Interviewer: This site on the nucleoside diphosphate kinase regulator from Gammaproteobacteria mixes oily side chains with charged ones. How can a nanobody cover the former without stranding the latter away from water?

The target is: MNLEPEIFICETDYDQLNSFLSRQASNQDIHLLMAELDRAEIIPTNEMPDNVVRMYSEVTFTVSTTGKTFSAQLVYPNEVSSRDTISILSPVGSALLGLSVGQSIEWPLSIDRRTLVKIENVNNSHIDK

The starting nanobody is: QVQLVESGGGLVQAGGSLTLSCVASGRTSYIVAMGWFRQAPGKEREFVAAIDLFFDDKNYADSVKGRFTISRDDAKNTVYLQMNSLKPEETAVYYCAALLRRQDGRRASFEIYWGQGTQVTVSS

The predicted pose of the binder on its target:
């Protein structure tokens, strides 16, 4: 049985992400993000919980094996700046979209070692509804 | 698909130093971790060092801690292994490895790719 955690994407983000994907050059690697969008449940934006990772969310997460905490904003690739942003097209960025505070994803530390990356906080207060 | 090309191997006297390089090409945007393994004649391939490309967490086999350092240059898609205070028993073929997130839609689905290896010979 192949079960992944259910993720939710609001209609606003879904529409904007699809528009973004339709404009990408053929040599851009968009397949990880497309796979996440294909399995997501789309909900009305006004019904989106405040604790779910959205585009432009400020996300705090912890690597369980090291205890290190990271904070970054999920953005489109052309908006990536220093270490405070994560591209939605990156392996980590595409995996964070739609997760809620308290959820974890399995992530590799090395070829044969895994850790859990847990969502500790999501700040969406700056995002228009 | 990813191709990995190692370089920097060679002959060195015990106590000496070498720097190995591994250049990744192809679908490098899916790489989540890179590392080094080694295989001495008649032995199994064993872990040496790895680095997570997002968290920058570095991991070493106990036998090399304090002597080997893994690092990276993202602009060149390159990972380095600085090997200091080399011992004769570290004579081996050193292999670069990369771990990629698969495109099968599973978040925890990863695939490993290997380079062809570079010979390191440490003379006594």
């Amino acid at each position: 049985m192949n079960l992944e955690p259910e993720i939710f994407i609001c209609e606003t983000d879904y529409d904007q992400l699809n528009s973004f994907l339709s404009r990408q050059a053929s040599n851009q690697d968009i397949h990880l993000l497309m796979a996440e969008l294909d399995r997501a449940e789309i909900i009305p934006t006004n019904e989106m919980p405040d604790n779910v990772v959205r585009m432009y969310s400020e996300v705090t997460f912890t690597v369980s094996t090291t205890g290190k905490t990271f904070s970054a904003q999920l953005v489109y690739p052309n908006e990536v700046s220093s270490r405070d942003t994560i591209s939605i097209l990156s392996p980590v960025g595409s995996a964070l979209l739609g997760l809620s505070v308290g959820q974890s994803i399995e992530w590799p530390l090395s070829i044969d070692r895994r850790t859990l990356v847990k969502i500790e906080n999501v700040n969406n207060s700056h995002i228009d509804k | 698909q990813v191709q990995l090309v190692e370089s920097g191997g060679g002959l060195v006297q015990a106590g000496g130093s070498l720097t190995l390089s591994c250049v990744a090409s192809g679908r490098t945007s899916y790489i989540v971790a890179m590392g080094w393994f080694r295989q001495a004649p008649g032995k199994e391939r064993e872990f040496v060092a790895a680095i997570d490309l997002f968290f920058d967490d570095k991991n070493y086999a106990d036998s090399v801690k304090g002597r080997f350092t893994i690092s990276r240059d993202d602009a060149k898609n390159t990972v380095y292994l600085q090997m200091n205070s080399l011992k004769p028993e570290e004579t081996a073929v050193y292999y670069c490895a990369a771990l990629l997130r698969r495109q099968d839609g599973r978040r925890a689905s990863f695939e490993i790719y290997w380079g062809q290896g570079t010979q390191v010979t440490v003379s006594s």

Designer: Each candidate is compared with the reference, the best design so far. All structures and outcomes here are computed predictions, not measurements. Numbering runs sequentially along each chain, without an antibody scheme.

Interviewer: The substitutions are all in the binder, starting with alanine 33 to valine in CDR1. The alanine has no consistent target contact.

Designer: The modelled interface improves, making this the reference. Valine touches target Pro108, Ser110 and Ile111, so its extra methyl groups probably fill a gap beside that loop.

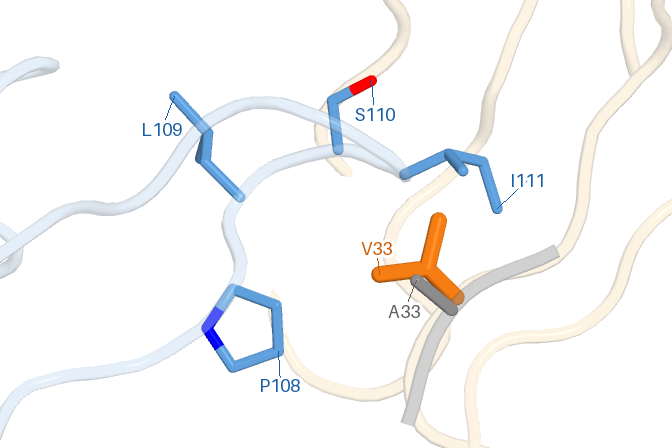
Alanine 33 to valine, with the old side chain gray, the new one orange, and target Pro108, Ser110 and Ile111 blue. Dashes in these pictures mark polar contacts in a single prediction; the text counts only contacts that most of the models share.

Interviewer: What about aspartate 52 to phenylalanine in CDR2, with alanine 97 to valine in CDR3? The aspartate grazes target Trp107, Pro108 and Leu109; the alanine touches target Ile111.

Designer: Predicted affinity decreases sharply. Phenylalanine meets target Pro108, Leu109 and Thr115, but binder positions 33 and 97 both lose target Ile111. Added bulk at either site may displace the loop.

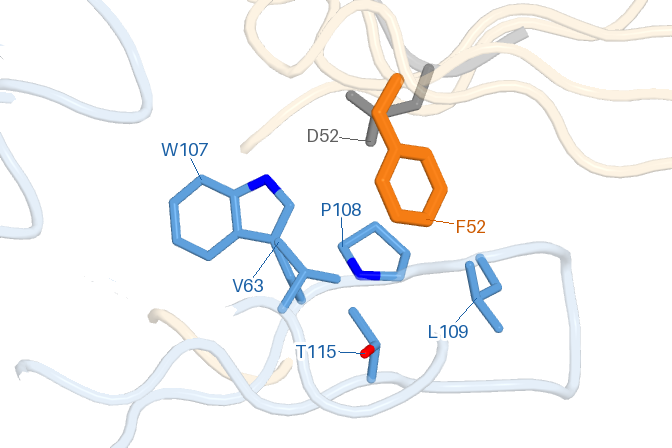
Aspartate 52 to phenylalanine, beside target Pro108, Leu109 and Thr115.

Interviewer: And phenylalanine 55 to tyrosine? This CDR2 ring lies against target Phe61, Val63, Phe70 and Val117.

Designer: Predicted affinity hardly changes, so phenylalanine stays. Tyrosine loses target Val117 but keeps the others, apparently finding room for its hydroxyl.

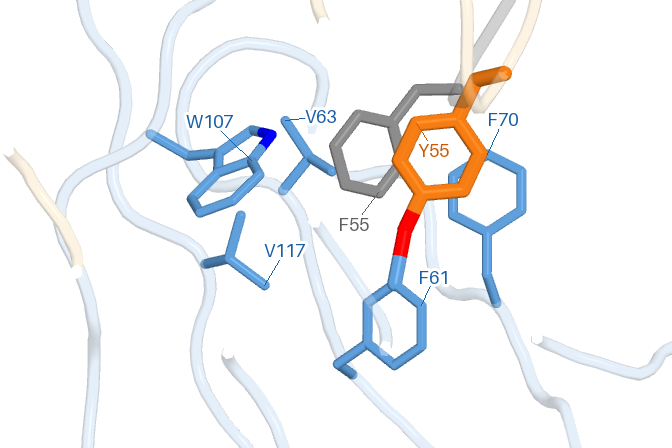
Phenylalanine 55 to tyrosine, among target Phe61, Val63, Phe70 and Val117.

Interviewer: In CDR1, tyrosine 30 to asparagine? Tyrosine touches target Asp29 and Leu32, hydrogen bonding to the aspartate's backbone.

Designer: It is computed to be neutral and isn't kept. Asparagine also bonds to target Asp29 and touches Leu32, suggesting the ring is dispensable.

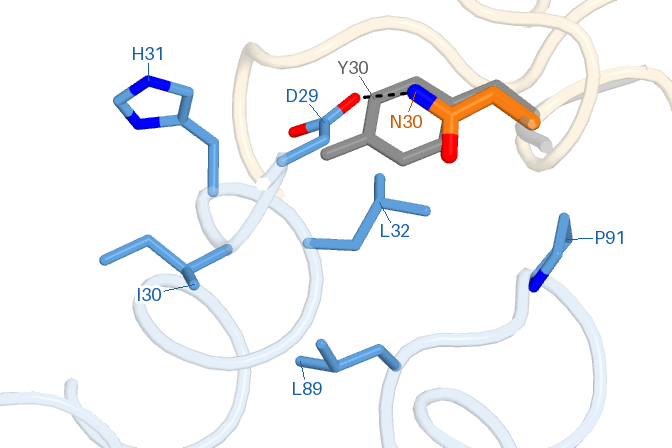
Tyrosine 30 to asparagine, near target Asp29 and Leu32.

Interviewer: How does aspartate 52 to serine fare, given the aspartate's faint contact with target Trp107, Pro108 and Leu109?

Designer: It is expected to enhance affinity and joins the reference. Serine only brushes target Pro108 and Leu109, while binder Gln103 gains target His31. The contacts explain little; removing a charge from oily surroundings may help.

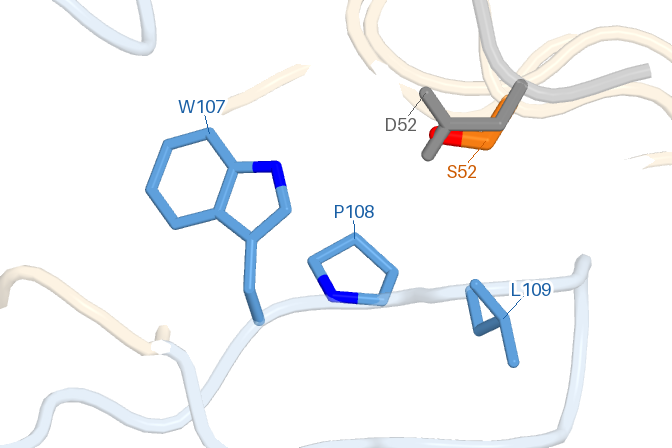
Aspartate 52 to serine, beside target Trp107, Pro108 and Leu109.

Interviewer: Take phenylalanine 54 to methionine with arginine 101 to aspartate. The CDR2 ring contacts target Phe61, Ile86 and Val92. The CDR3 arginine forms a salt bridge with target Glu36, bonds to Pro91 and Ser94, and touches Leu32 and Trp107.

Designer: The modelled interface deteriorates. Methionine keeps the ring's partners, whereas aspartate loses the salt bridge, hydrogen bonds and tryptophan contact. Charge reversal is the likelier cause, though it isn't isolated.

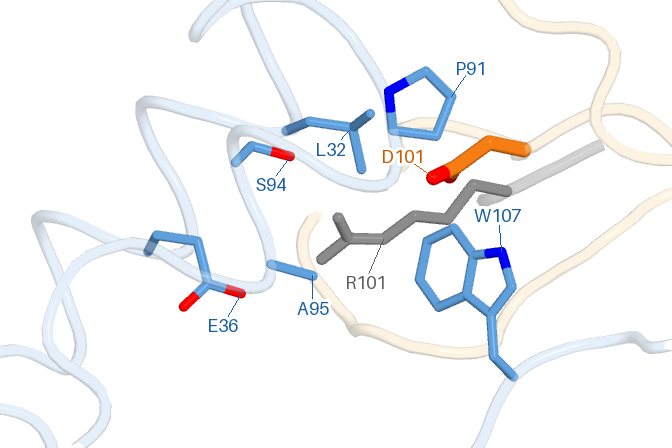
Arginine 101 to aspartate, with target Glu36, Pro91, Ser94 and Trp107.

Interviewer: What of tyrosine 30 to glycine with glutamine 103 to proline? Tyrosine rests on target Asp29 and Leu32, the CDR3 glutamine on target His31.

Designer: Predicted affinity holds level, and the reference stands. Glycine gives up those contacts, while proline touches target His31 and Leu32, possibly compensating.

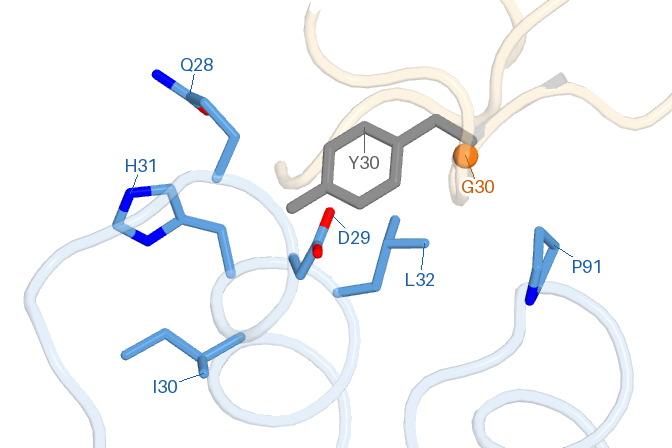
Tyrosine 30 to glycine, near target Asp29, Leu32 and Pro91.

Interviewer: Arginine 27 to histidine, with phenylalanine 55 to threonine? The CDR1 arginine skims target His31; the ring occupies the target's hydrophobic patch, including Trp107 and Val117.

Designer: The pair is computed to be neutral, so neither stays. Histidine bonds to target Gln28. Threonine retains only target Val63 and adds a backbone bond to Lys68. Binder Phe54 picks up target Trp107 and Val117, perhaps covering for the missing ring.

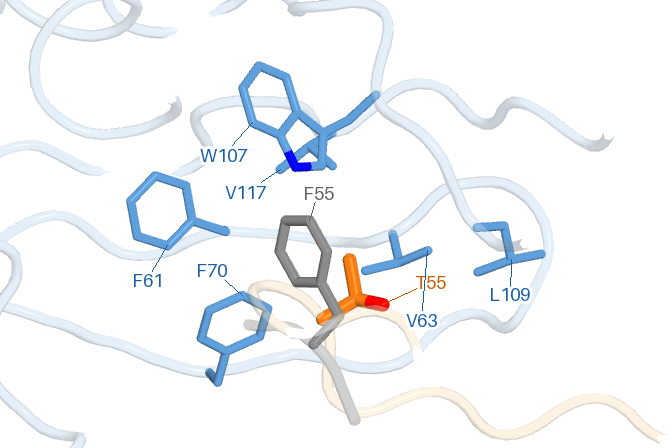
Phenylalanine 55 to threonine, among target Val63, Trp107 and Val117.

Interviewer: Consider glycine 35 to threonine with phenylalanine 54 to tryptophan. The CDR1 glycine scarcely reaches target Ile111; phenylalanine meets target Phe61, Ile86 and Val92.

Designer: This candidate is computed to be strongly unfavorable. Tryptophan trades target Phe61 and Ile86 for Ser90 and Pro91. Threonine contacts target Ile111, which binder Val33 loses. Either enlargement could cause crowding.

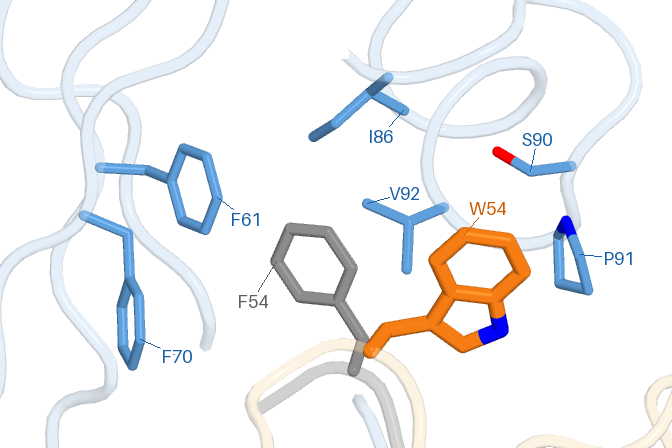
Phenylalanine 54 to tryptophan, with target Phe61, Ile86, Ser90 and Pro91.

Interviewer: And aspartate 57 to glutamate in CDR2? Aspartate pairs with target Lys68 and touches Leu109.

Designer: Expected affinity is about the same, so aspartate remains. Glutamate keeps both partners and adds target Thr66, but its flexibility may offset the extra reach.

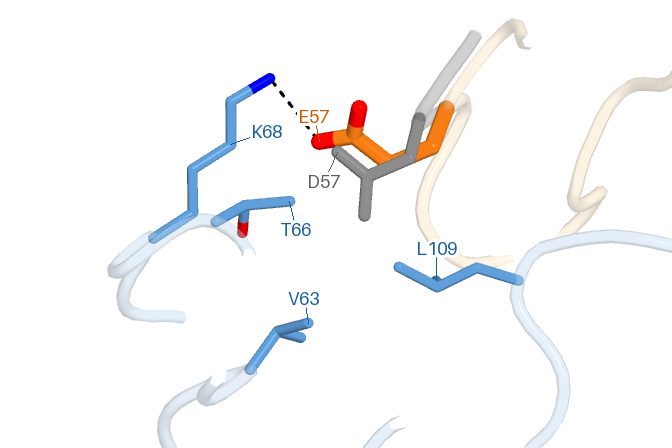
Aspartate 57 to glutamate, beside target Thr66, Lys68 and Leu109.

Interviewer: Tyrosine 30 to leucine, where the ring lies on target Asp29 and Leu32?

Designer: Predicted affinity barely moves, and tyrosine stays. Leucine keeps only target Leu32, again suggesting a tolerant position.

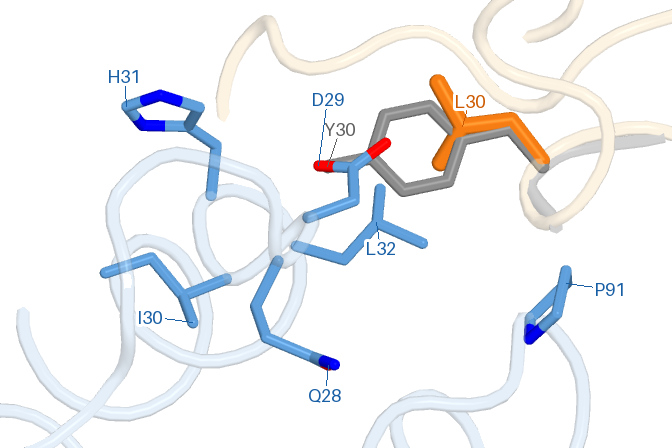
Tyrosine 30 to leucine, near target Asp29 and Leu32.

Interviewer: In CDR3, what about alanine 108 to proline with isoleucine 112 to leucine? Alanine's backbone bonds to target Glu4; isoleucine touches target Ile111.

Designer: Predicted affinity increases, and both enter the reference. Proline meets target Trp107 and leucine keeps target Ile111, although binder Arg107 loses its salt bridge to target Glu36. Proline may stiffen the loop, but the credit can't be divided.

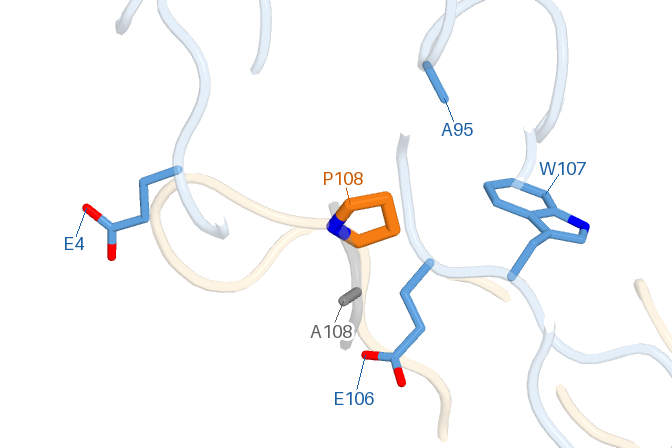
Alanine 108 to proline, with target Glu4 and Trp107.

Interviewer: In the same loop, arginine 106 to glycine with phenylalanine 110 to tyrosine? Arginine leans on target Glu4, phenylalanine on target Trp107 and Pro108.

Designer: Together they are computed to be favorable and are carried forward. Glycine bonds backbone to backbone with target Glu4, and tyrosine retains only target Pro108. Binder Arg101 switches its salt bridge from target Glu36 to Glu4. The loop may settle better, through either substitution or both.

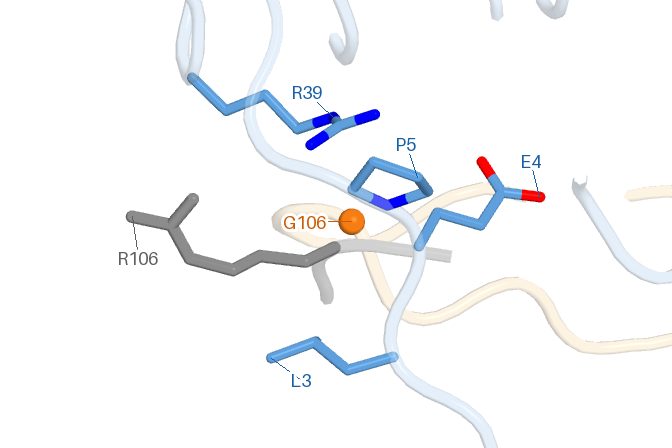
Arginine 106 to glycine, beside target Leu3 and Glu4.

Interviewer: What does phenylalanine 55 to tyrosine do in this reference? The ring now contacts target Phe61, Val63, Phe70, Val92, Trp107 and Val117, with a backbone bond to Lys68.

Designer: The modelled interface deteriorates greatly. Tyrosine holds only target Val63 and Phe70. The substitution was neutral earlier, so a snugger fit may now leave no room for the hydroxyl.

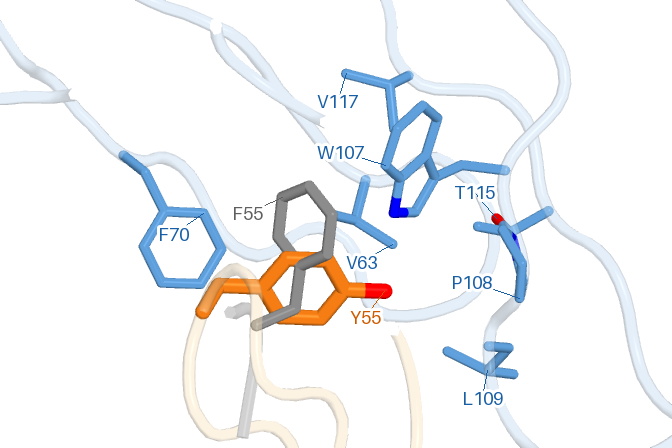
Phenylalanine 55 to tyrosine, among target Val63, Phe70 and Trp107.

Interviewer: And phenylalanine 55 to glycine, from those same contacts?

Designer: That is expected to reduce affinity severely. Glycine merely grazes target Phe70, presumably leaving the hydrophobic patch unfilled.

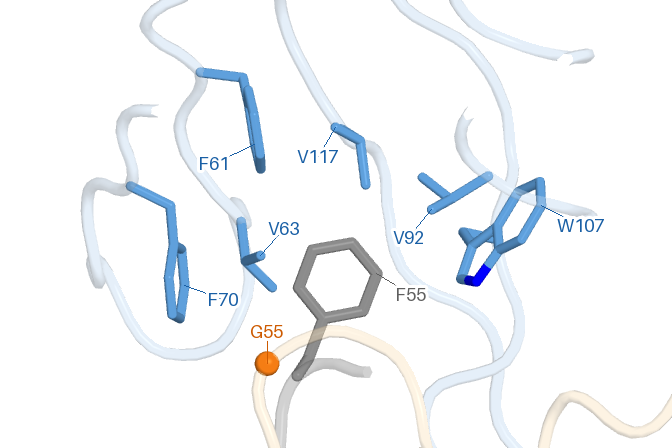
Phenylalanine 55 to glycine, among target Phe61, Phe70 and Val92.

Interviewer: Valine 33 to tyrosine, with arginine 107 to leucine? Valine sits against target Pro108, Ser110 and Ile111, the CDR3 arginine against target Leu3.

Designer: Predicted affinity decreases steeply. Leucine keeps target Leu3. Tyrosine bonds to the backbone of target Pro108 and Leu109 but loses Ile111, and CDR2 sheds contacts. The ring may be too large, though losing arginine could also matter.

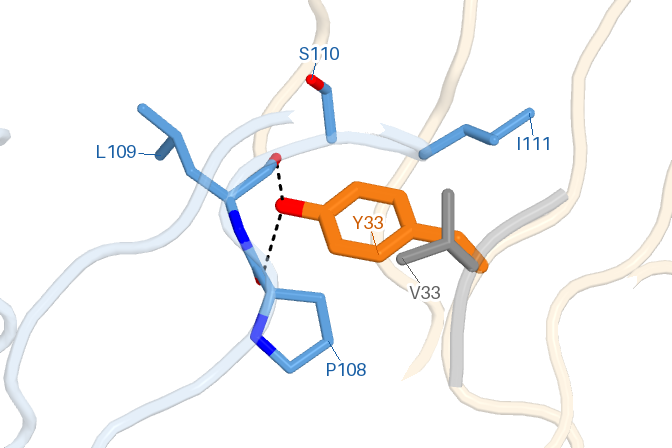
Valine 33 to tyrosine, beside target Pro108, Leu109 and Ile111.

Interviewer: How about arginine 27 to lysine with aspartate 57 to glutamine? They form salt bridges with target Asp29 and Lys68, respectively.

Designer: Computed affinity is essentially unchanged, so neither is adopted. Lysine preserves its bridge; glutamine loses the other but touches target Thr66 and Leu109. That lost charge pair seems to contribute little.

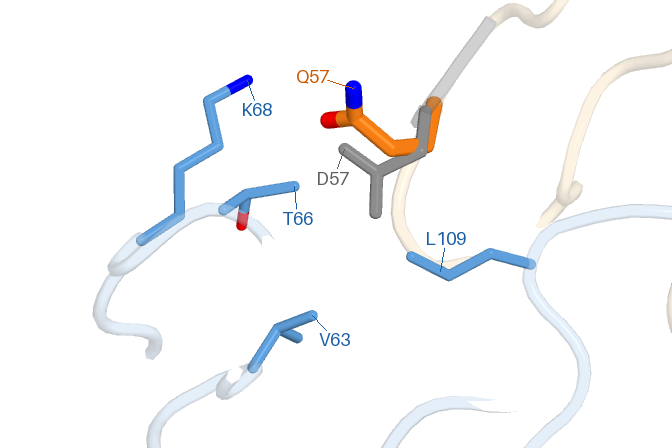
Aspartate 57 to glutamine, near target Thr66, Lys68 and Leu109.

Interviewer: Which design is best overall?

Designer: The one with binder Val33, Ser52, Gly106, Pro108, Tyr110 and Leu112, whose modelled interface is far better than the starting one.

Its sequence is: QVQLVESGGGLVQAGGSLTLSCVASGRTSYIVVMGWFRQAPGKEREFVAAISLFFDDKNYADSVKGRFTISRDDAKNTVYLQMNSLKPEETAVYYCAALLRRQDGGRPSYELYWGQGTQVTVSS

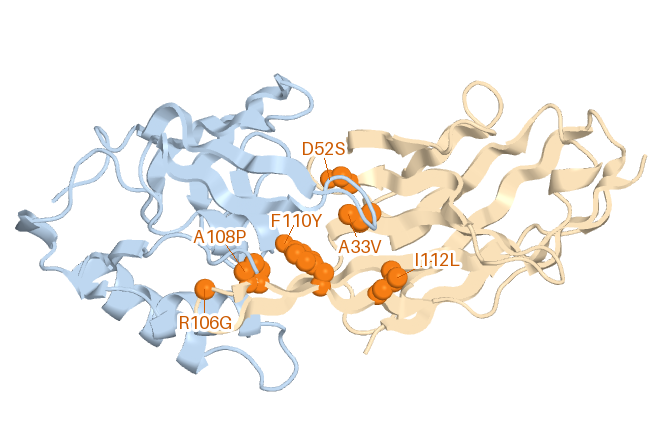
The final complex, with the target pale blue, the binder pale orange and the changed side chains as orange spheres.

Interviewer: So what does this target want from a binder?

Designer: The predictions favor phenylalanines at binder positions 54 and 55, covering the hydrophobic patch around target Phe61 and Val92. Against the target loop from Pro108 to Ile111, they favor a compact hydrophobic residue at binder position 33 and a small, uncharged one at 52.

In CDR3, they favor keeping Arg101 near the target's glutamates, plus Pro108 with Leu112 and Gly106 with Tyr110, each supported only as a pair. Binder positions 27, 30 and 57 appear permissive.

They disfavor tyrosine or glycine at binder position 55 in the final setting. With less certainty, because those substitutions come in pairs, they also argue against an acid at 101, aromatic rings at 33 or 52, and extra bulk at 35, 54 or 97.